Student: A tryptophan on one of the target's helices stands out at this site, with acidic residues and arginines elsewhere on the same face. The target is a response regulatory domain-containing protein from Acidobacteriota.

Target sequence: MKPLNVVIAQRECKTAETLARDLQNHFKMIAVARDLEEMRRTVPKHRADVAIIDLEAASLIEVDQLRREYPELTIVCTHRLADEGMWQAALSSGAQDCCHPSDVRSIVLAASRTQVMSRTTAA

The starting design is a minibinder of 85 residues: SEEELRARQAQVLRNIAIEAASIIADFRAYKRSGASPEELRERAEFIIDAVRPKIIYRMRNADIPPEEIRRMVEEFVDGMKRELQ

The two are predicted to dock like this:
Amino acid sequence: MKPLNVVIAQRECKTAETLARDLQNHFKMIAVARDLEEMRRTVPKHRADVAIIDLEAASLIEVDQLRREYPELTIVCTHRLADEGMWQAALSSGAQDCCHPSDVRSIVLAASRTQVMSRTTAA
Amino acid sequence: SEEELRARQAQVLRNIAIEAASIIADFRAYKRSGASPEELRERAEFIIDAVRPKIIYRMRNADIPPEEIRRMVEEFVDGMKRELQ
């Protein structure tokens, strides 16, 4: 179990619930936000270390804004059809990775990697 | 077209190499933080289990031949194991 606070925003409620259940034994706290607007309030409320954001619920512009607003927040993007182009675009927007929402191991790995100070300047 | 296929394959290979280097760098930082030999083995196993299927999936989607996929996976796994020495 990692001592990390996680906030999840997924377009579909069932996907959010499934992901939260699959992650519950990996992290200290998991909160679910209905959309990105609620996520923005939830991040400071719960002192979130990680945001897991569905790209069907938020644009990459919004991801970039969130990353700039919270420079120490680890952002992991999800998409059901994540391909190489989407992966590259997500990383350019400041995300650590872009994963399928059912790929629990990849999400946990991305959320728990040691952060490098220069990640935000590589985009 | 065959040119478009080669470009897609090259992009996948480049992305995998970038990710692998980043993952190795992160693992080395984990070692420097004082992780025990058991913790290092557990973390490396977790990394391999997370990354191997992604390498296979991404290379298959780019129509890379199975033998080349097996070599790439072997190189990644061997690289992680060398970090445990």

How do they meet?

Tutor: Through two binder helices. On the first, Asn15 lies against that tryptophan, the target's Trp87. On the second, Phe46 rests on the target's Arg105, Val108 and Leu109. Every structure here is a computed model, so every binding outcome is a prediction, not a measurement. Each binder mutant is compared with the parent sequence, the best design so far.

Student: What do Asp49 to Glu and Ala50 to Arg do on the second helix?

Tutor: Predicted binding is greatly reduced, and the mutant cannot be placed reliably. Ala50 sits against the target's Arg105, which Asp49 only grazes. An arginine there may bring both crowding and repulsion.

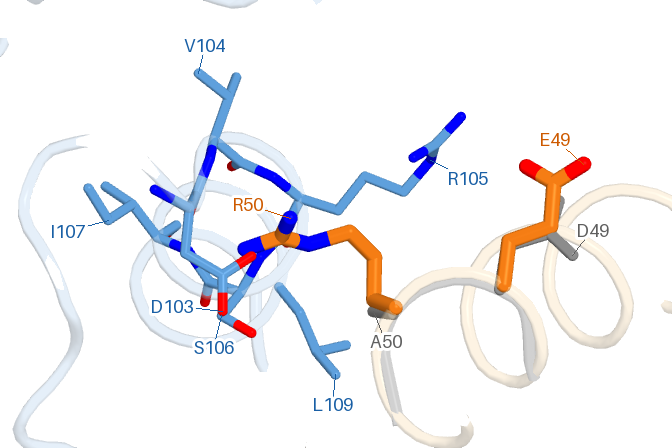
Ala50 to Arg and Asp49 to Glu, overlaid on the parent's pose near Arg105 and Leu109, with old side chains gray, new ones orange and target residues blue. Only one of the repeated predictions is pictured each time, with dashes for its possible hydrogen bonds; the discussion ignores those that don't recur across predictions.

Student: And Glu19 to His with Ser33 to Ala?

Tutor: This pair is predicted to improve binding, and both mutations enter the parent sequence. Glu19, on the first helix, is close to the like charge of the target's Asp97, whereas histidine lies against Trp87. Trading repulsion for ring contact is the likely gain, since neither residue at position 33 steadily touches the target.

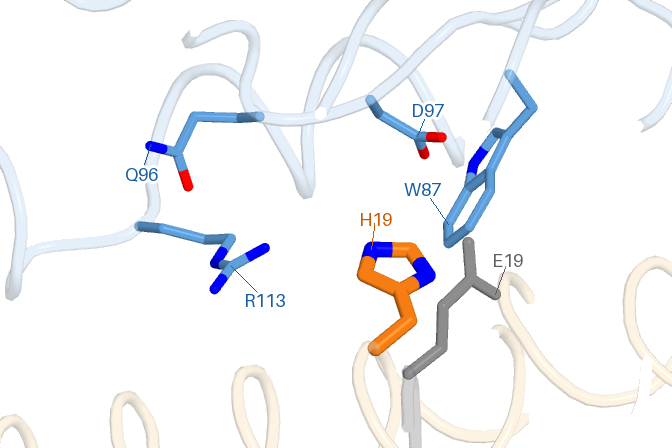
Glu19 to His, with the target's Trp87 and Asp97.

Student: What about Ile23 to Ala and Ala50 to Glu?

Tutor: Computed binding goes down sharply, leaving no dependable pose. Glutamate could in principle pair with the target's Arg105, but may not fit where Ala50 meets Arg105 and Leu109. Shortening Ile23, which brushes the target's Leu109 and Arg113, could also contribute.

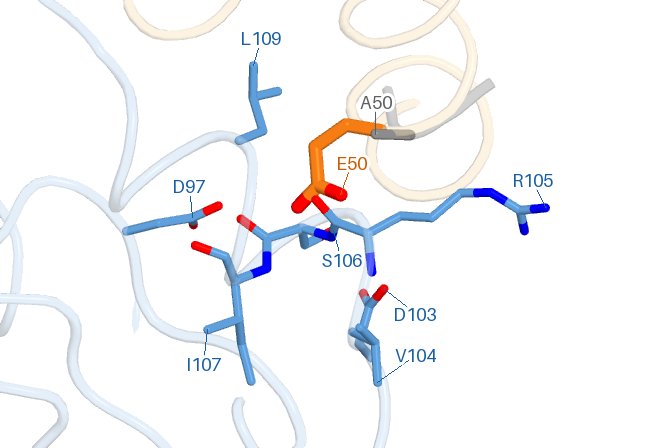
Ala50 to Glu, overlaid on the parent's pose near the target's Arg105 and Leu109.

Student: How does Ser22 to Glu with Val51 to Ile fare?

Tutor: Predicted binding is essentially unchanged, so the parent stays. Position 22 swaps a hydrogen bond to the target's Arg113 for a salt bridge, and Ile51 reaches Leu109 more fully than valine. The binder's Arg43 loses its hydrogen bond to the target's Ser112, however, so gains and losses may cancel.

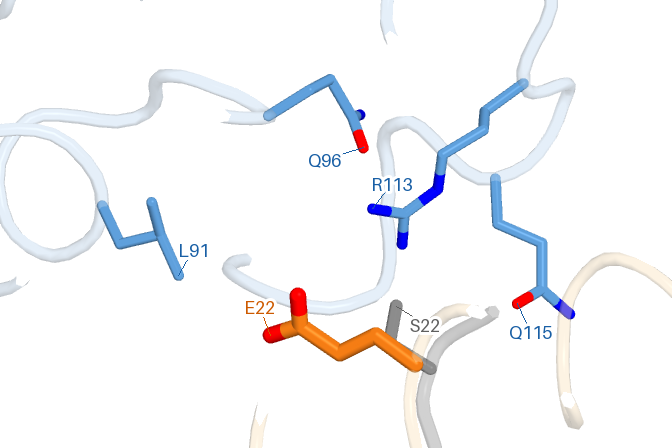
Ser22 to Glu, with the target's Arg113 and Gln115.

Student: Next, Ala25 to Thr and Asp26 to Gly?

Tutor: They are predicted to be very damaging. In the parent, Asp26 forms a salt bridge with the target's Arg113 and touches Gln115. Glycine hardly reaches the target and tends to destabilize helices. Position 25 has no steady contact either way, so I suspect the missing aspartate.

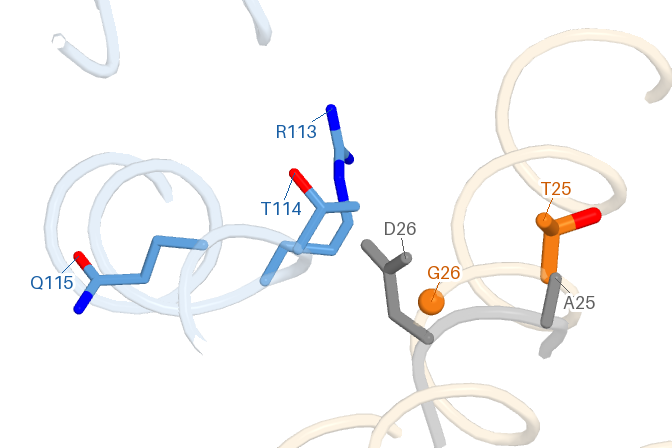
Asp26 to Gly and Ala25 to Thr, with the target's Arg113, Thr114 and Gln115.

Student: What happens with Asp26 to Pro and Lys54 to Glu?

Tutor: Predicted binding falls steeply, and the placement becomes uncertain. Both parent residues form salt bridges, Asp26 with the target's Arg113 and Lys54 with its Asp103. Proline disrupts helices, and glutamate would face another acid, so either could be responsible.

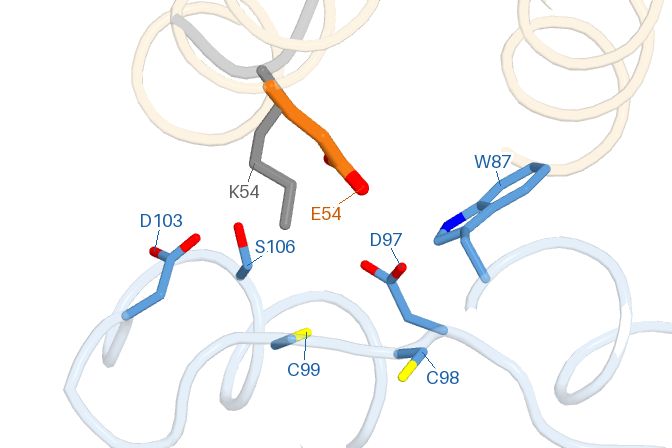
Lys54 to Glu, overlaid on the parent's pose near the target's Asp97 and Asp103.

Student: And Ala50 to Phe with Val51 to Arg?

Tutor: These are predicted to impair binding severely, with no trustworthy complex. Phenylalanine may be too bulky for the space by the target's Arg105 and Leu109. Arginine also puts a charge where Val51 skims that leucine.

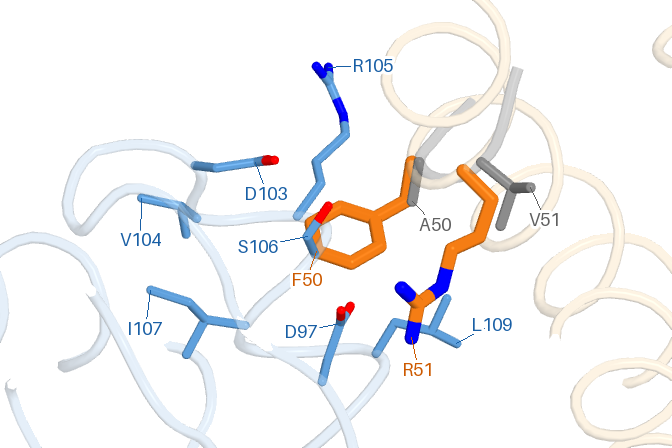
Ala50 to Phe and Val51 to Arg, overlaid on the parent's pose near the target's Arg105, Ser106 and Leu109.

Student: How about Val12 to Asn and Ile47 to Phe?

Tutor: Computed binding drops a long way, and no clear pose emerges. Val12 leans on the target's Glu84, while Ile47 lightly touches Leu109. Asparagine suits helices poorly and phenylalanine needs more room, but these modest contacts don't settle the cause.

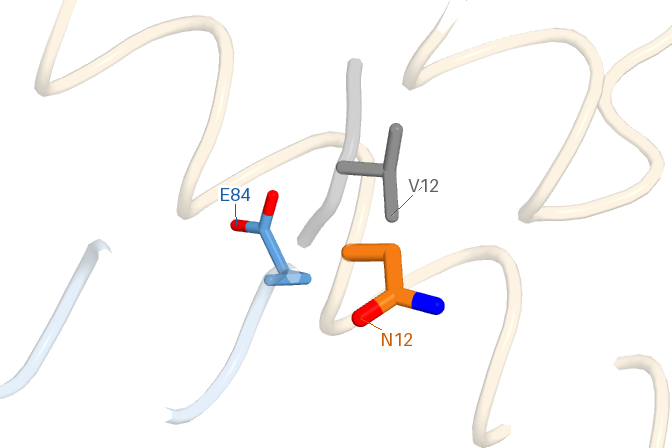
Val12 to Asn, with the target's Glu84.

Student: What follows from Asn15 to Asp and Ser22 to Gln?

Tutor: Predicted binding is much reduced, and the model cannot settle on an arrangement. Asn15 hydrogen bonds to the target's Glu84, which aspartate would probably repel. Ser22 bonds to Arg113, but the similarly sized glutamate was tolerated there in an earlier pair, making position 15 the likelier cause.

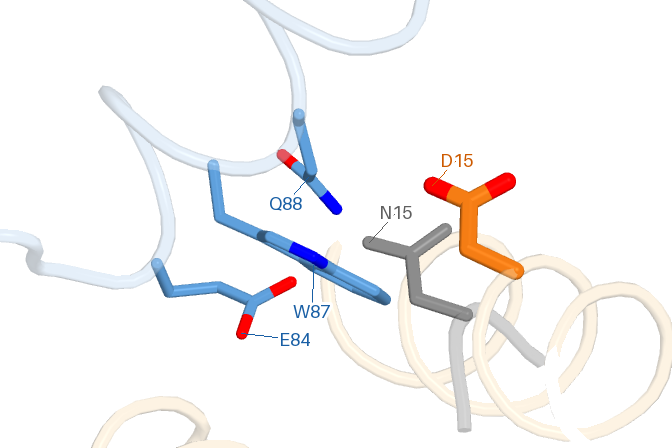
Asn15 to Asp, with the target's Glu84, Trp87 and Gln88.

Student: And Leu13 to Ala with Arg43 to Trp?

Tutor: The combination is predicted to be advantageous and becomes the parent sequence. Arg43, on the second helix, hydrogen bonds to the target's Ser112. Tryptophan instead covers Ser112 and Leu109, plausibly burying more nonpolar surface. The binder's Ile23 and Ala29 also gain contact with the target's Arg113 and Met117, respectively. Position 13 makes no steady contact before or after.

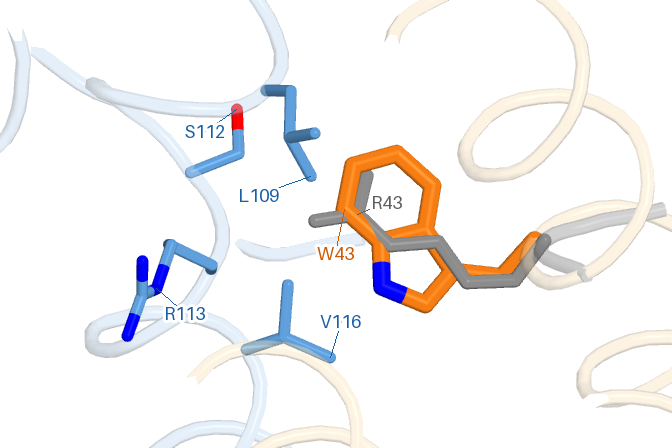
Arg43 to Trp, with the target's Leu109, Ser112, Arg113 and Val116.

Student: What do Ala33 to Ser and Phe46 to Ser do?

Tutor: Computed binding goes down heavily, with no reliable placement. Serine cannot replace the broad surface that Phe46 lays over the target's Arg105, Val108 and Leu109. Ala33 now bonds to the target's Thr120, but through its backbone, which serine shares, so the lost ring seems more important.

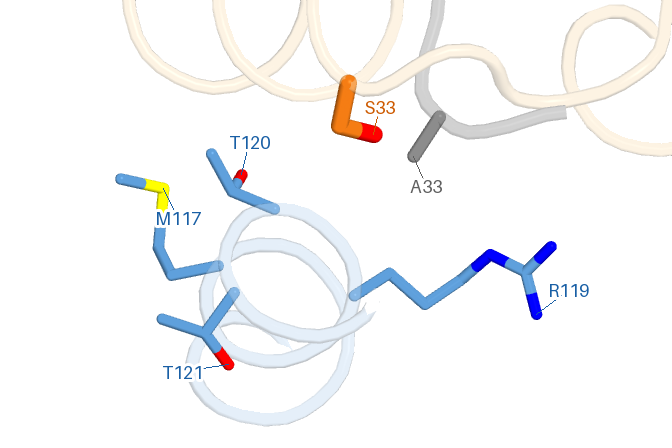
Ala33 to Ser, with the target's Met117, Arg119 and Thr120.

Student: How do Asn15 to Ile and Glu39 to Asp turn out?

Tutor: They are predicted to impair binding greatly. In this parent, Asn15 touches the target's Gln88. Isoleucine touches Trp87 too, but its side chain cannot hydrogen bond. Meanwhile Glu39's salt bridge to the target's Arg119 disappears, presumably because aspartate is too short.

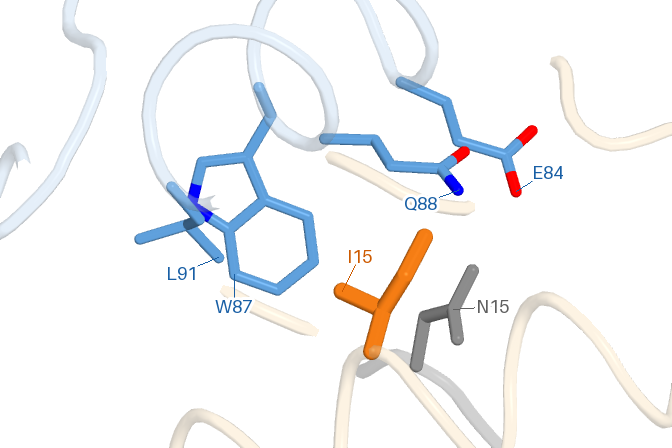
Asn15 to Ile, with the target's Glu84, Trp87 and Gln88.

Student: And Ile23 to Leu, again with Glu39 to Asp?

Tutor: Predicted binding is reduced, though less drastically. Leucine keeps isoleucine's contact with the target's Arg113 and adds Leu109, but the bridge to Arg119 is again missing. That shared loss may hurt both mutants, and the difference between them suggests that Ile15 has its own cost.

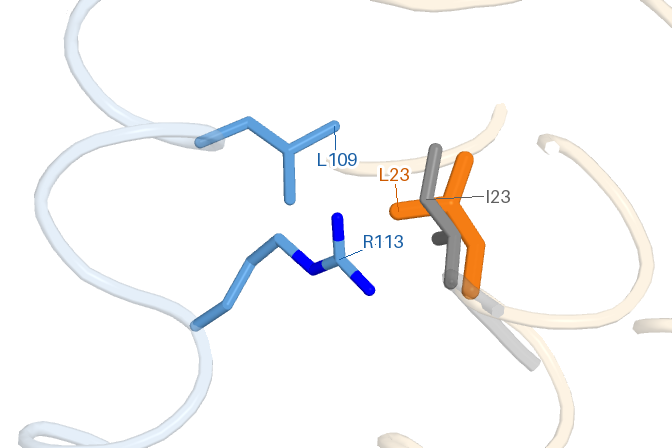
Ile23 to Leu, with the target's Leu109 and Arg113.

Student: What about Glu42 to Ala and Lys54 to Arg?

Tutor: Computed binding goes up, and both join the parent sequence. Lys54 pairs with the target's Asp103, whereas arginine pairs with Asp97 and hydrogen bonds to the backbone of Cys98. Its branched, charged tip probably suits this loop, and position 42 has no steady contact in either form. Elsewhere the binder's Ile23 gains the target's Leu109, while Ala29 leaves Met117 and Arg58 leaves Trp87.

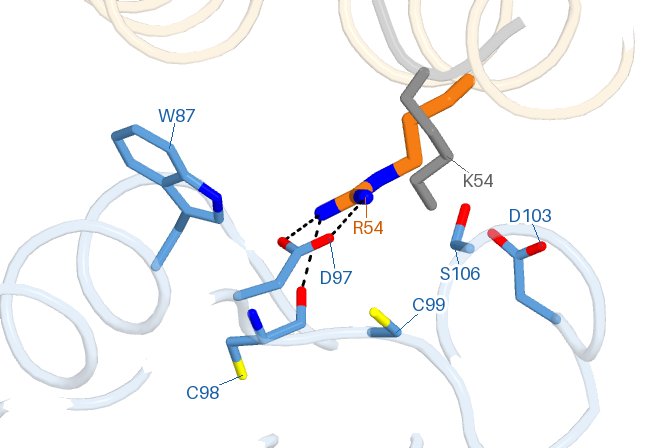
Lys54 to Arg, with the target's Asp97, Cys98 and Asp103.

Student: Next, His19 to Asp with Tyr30 to Gln?

Tutor: This mutant is predicted to be highly damaging, and its pose is uncertain. Aspartate removes the ring that meets the target's Trp87 and returns an acid near Asp97. Glutamine removes the ring resting on the target's Met1 and Val116. Either loss could matter.

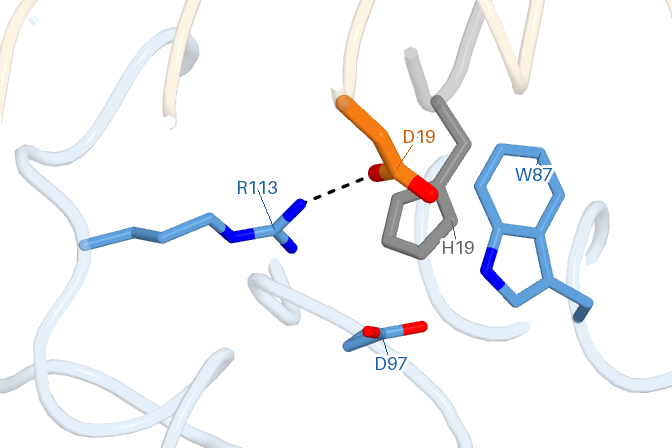
His19 to Asp, with the target's Trp87 and Asp97.

Student: And Asp49 to Leu with Ala50 to Ile?

Tutor: Predicted binding is reduced. Position 49 still only grazes the target's Arg105. Ile50 retains Arg105 and Leu109 and adds Ser106, and other contacts appear, but the binder's Ile23 loses the target's Leu109. A larger residue at 50 may shift the fit, consistent with the other mutants there, though none changes it alone.

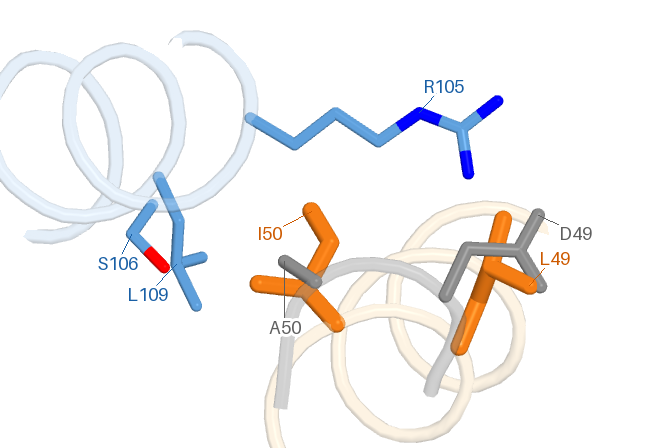
Ala50 to Ile and Asp49 to Leu, with the target's Arg105, Ser106 and Leu109.

Student: What do His19 to Phe and Asp26 to Tyr give?

Tutor: Computed binding falls sharply, with no convincing pose. Tyrosine cannot reproduce Asp26's salt bridge to the target's Arg113. Phenylalanine keeps a ring for Trp87 but lacks histidine's polarity, and its own effect cannot be separated.

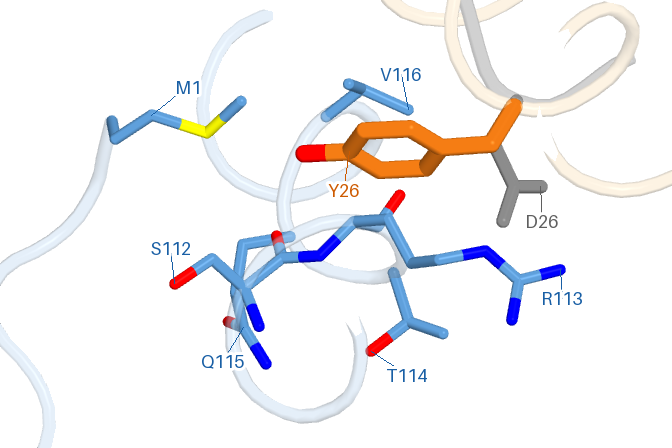
Asp26 to Tyr, overlaid on the parent's pose near the target's Arg113, Thr114 and Gln115.

Student: How about Gln11 to Glu and Asp26 to Gln?

Tutor: They are predicted to impair binding. Glu11 keeps the hydrogen bond to the target's Gln88 but fits less closely against it. Gln26 hydrogen bonds to Arg113 in place of the salt bridge, and the binder's Ser22, Ile23 and Trp43 also lose contacts. The charge at 26 appears to matter.

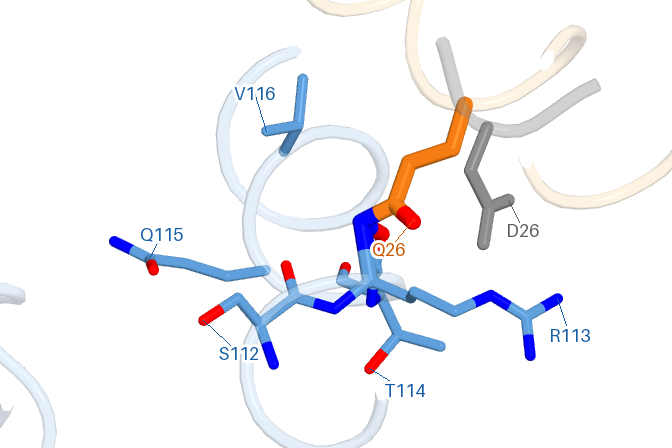
Asp26 to Gln, with the target's Arg113, Thr114 and Gln115.

Student: And Ile23 to Val with Arg58 to Ile?

Tutor: These are predicted to be tolerated, with no clear gain, so the parent stays. Valine loses the target's Leu109 and scarcely reaches Arg113. Ile58 gives up a salt bridge with the target's Glu84 but nestles against it and Trp87. The binder's Ile16 also reaches Trp87, so new contacts may offset the losses.

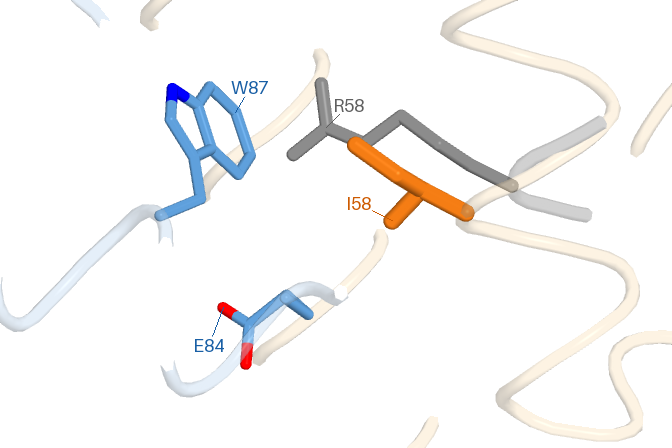
Arg58 to Ile, with the target's Glu84 and Trp87.

Student: Which design comes out best overall?

Tutor: The one carrying Leu13 to Ala, Glu19 to His, Ser33 to Ala, Glu42 to Ala, Arg43 to Trp and Lys54 to Arg. Its predicted binding is far better than the start's, and its interface is modelled with confidence.

Final sequence: SEEELRARQAQVARNIAIHAASIIADFRAYKRAGASPEELRAWAEFIIDAVRPRIIYRMRNADIPPEEIRRMVEEFVDGMKRELQ

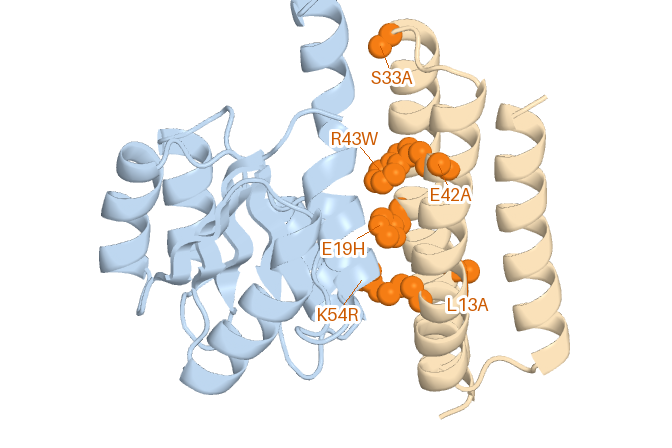
The final complex, with the target pale blue, the binder pale orange and side chains that differ from the start as orange spheres.

Student: So what does this target want from a binder?

Tutor: The predictions favor rings on its exposed surfaces: the binder's His19 against the target's Trp87, Trp43 over Leu109 and Ser112, and Phe46 over Arg105, Val108 and Leu109. They favor matched charges too, with the binder's Asp26 at the target's Arg113, Glu39 at Arg119 and Arg54 at Asp97. Position 15 appears to need a neutral, polar side chain beside the target's Glu84, and position 50 a small one. Positions 22 and 58 seem more flexible.

Because the mutations come in pairs, each individual preference is an inference. Still, the predictions argue against acids at binder positions 15, 19 and 54, bulk at 50, shortening Glu39, and giving up Asp26's charge or Phe46's ring.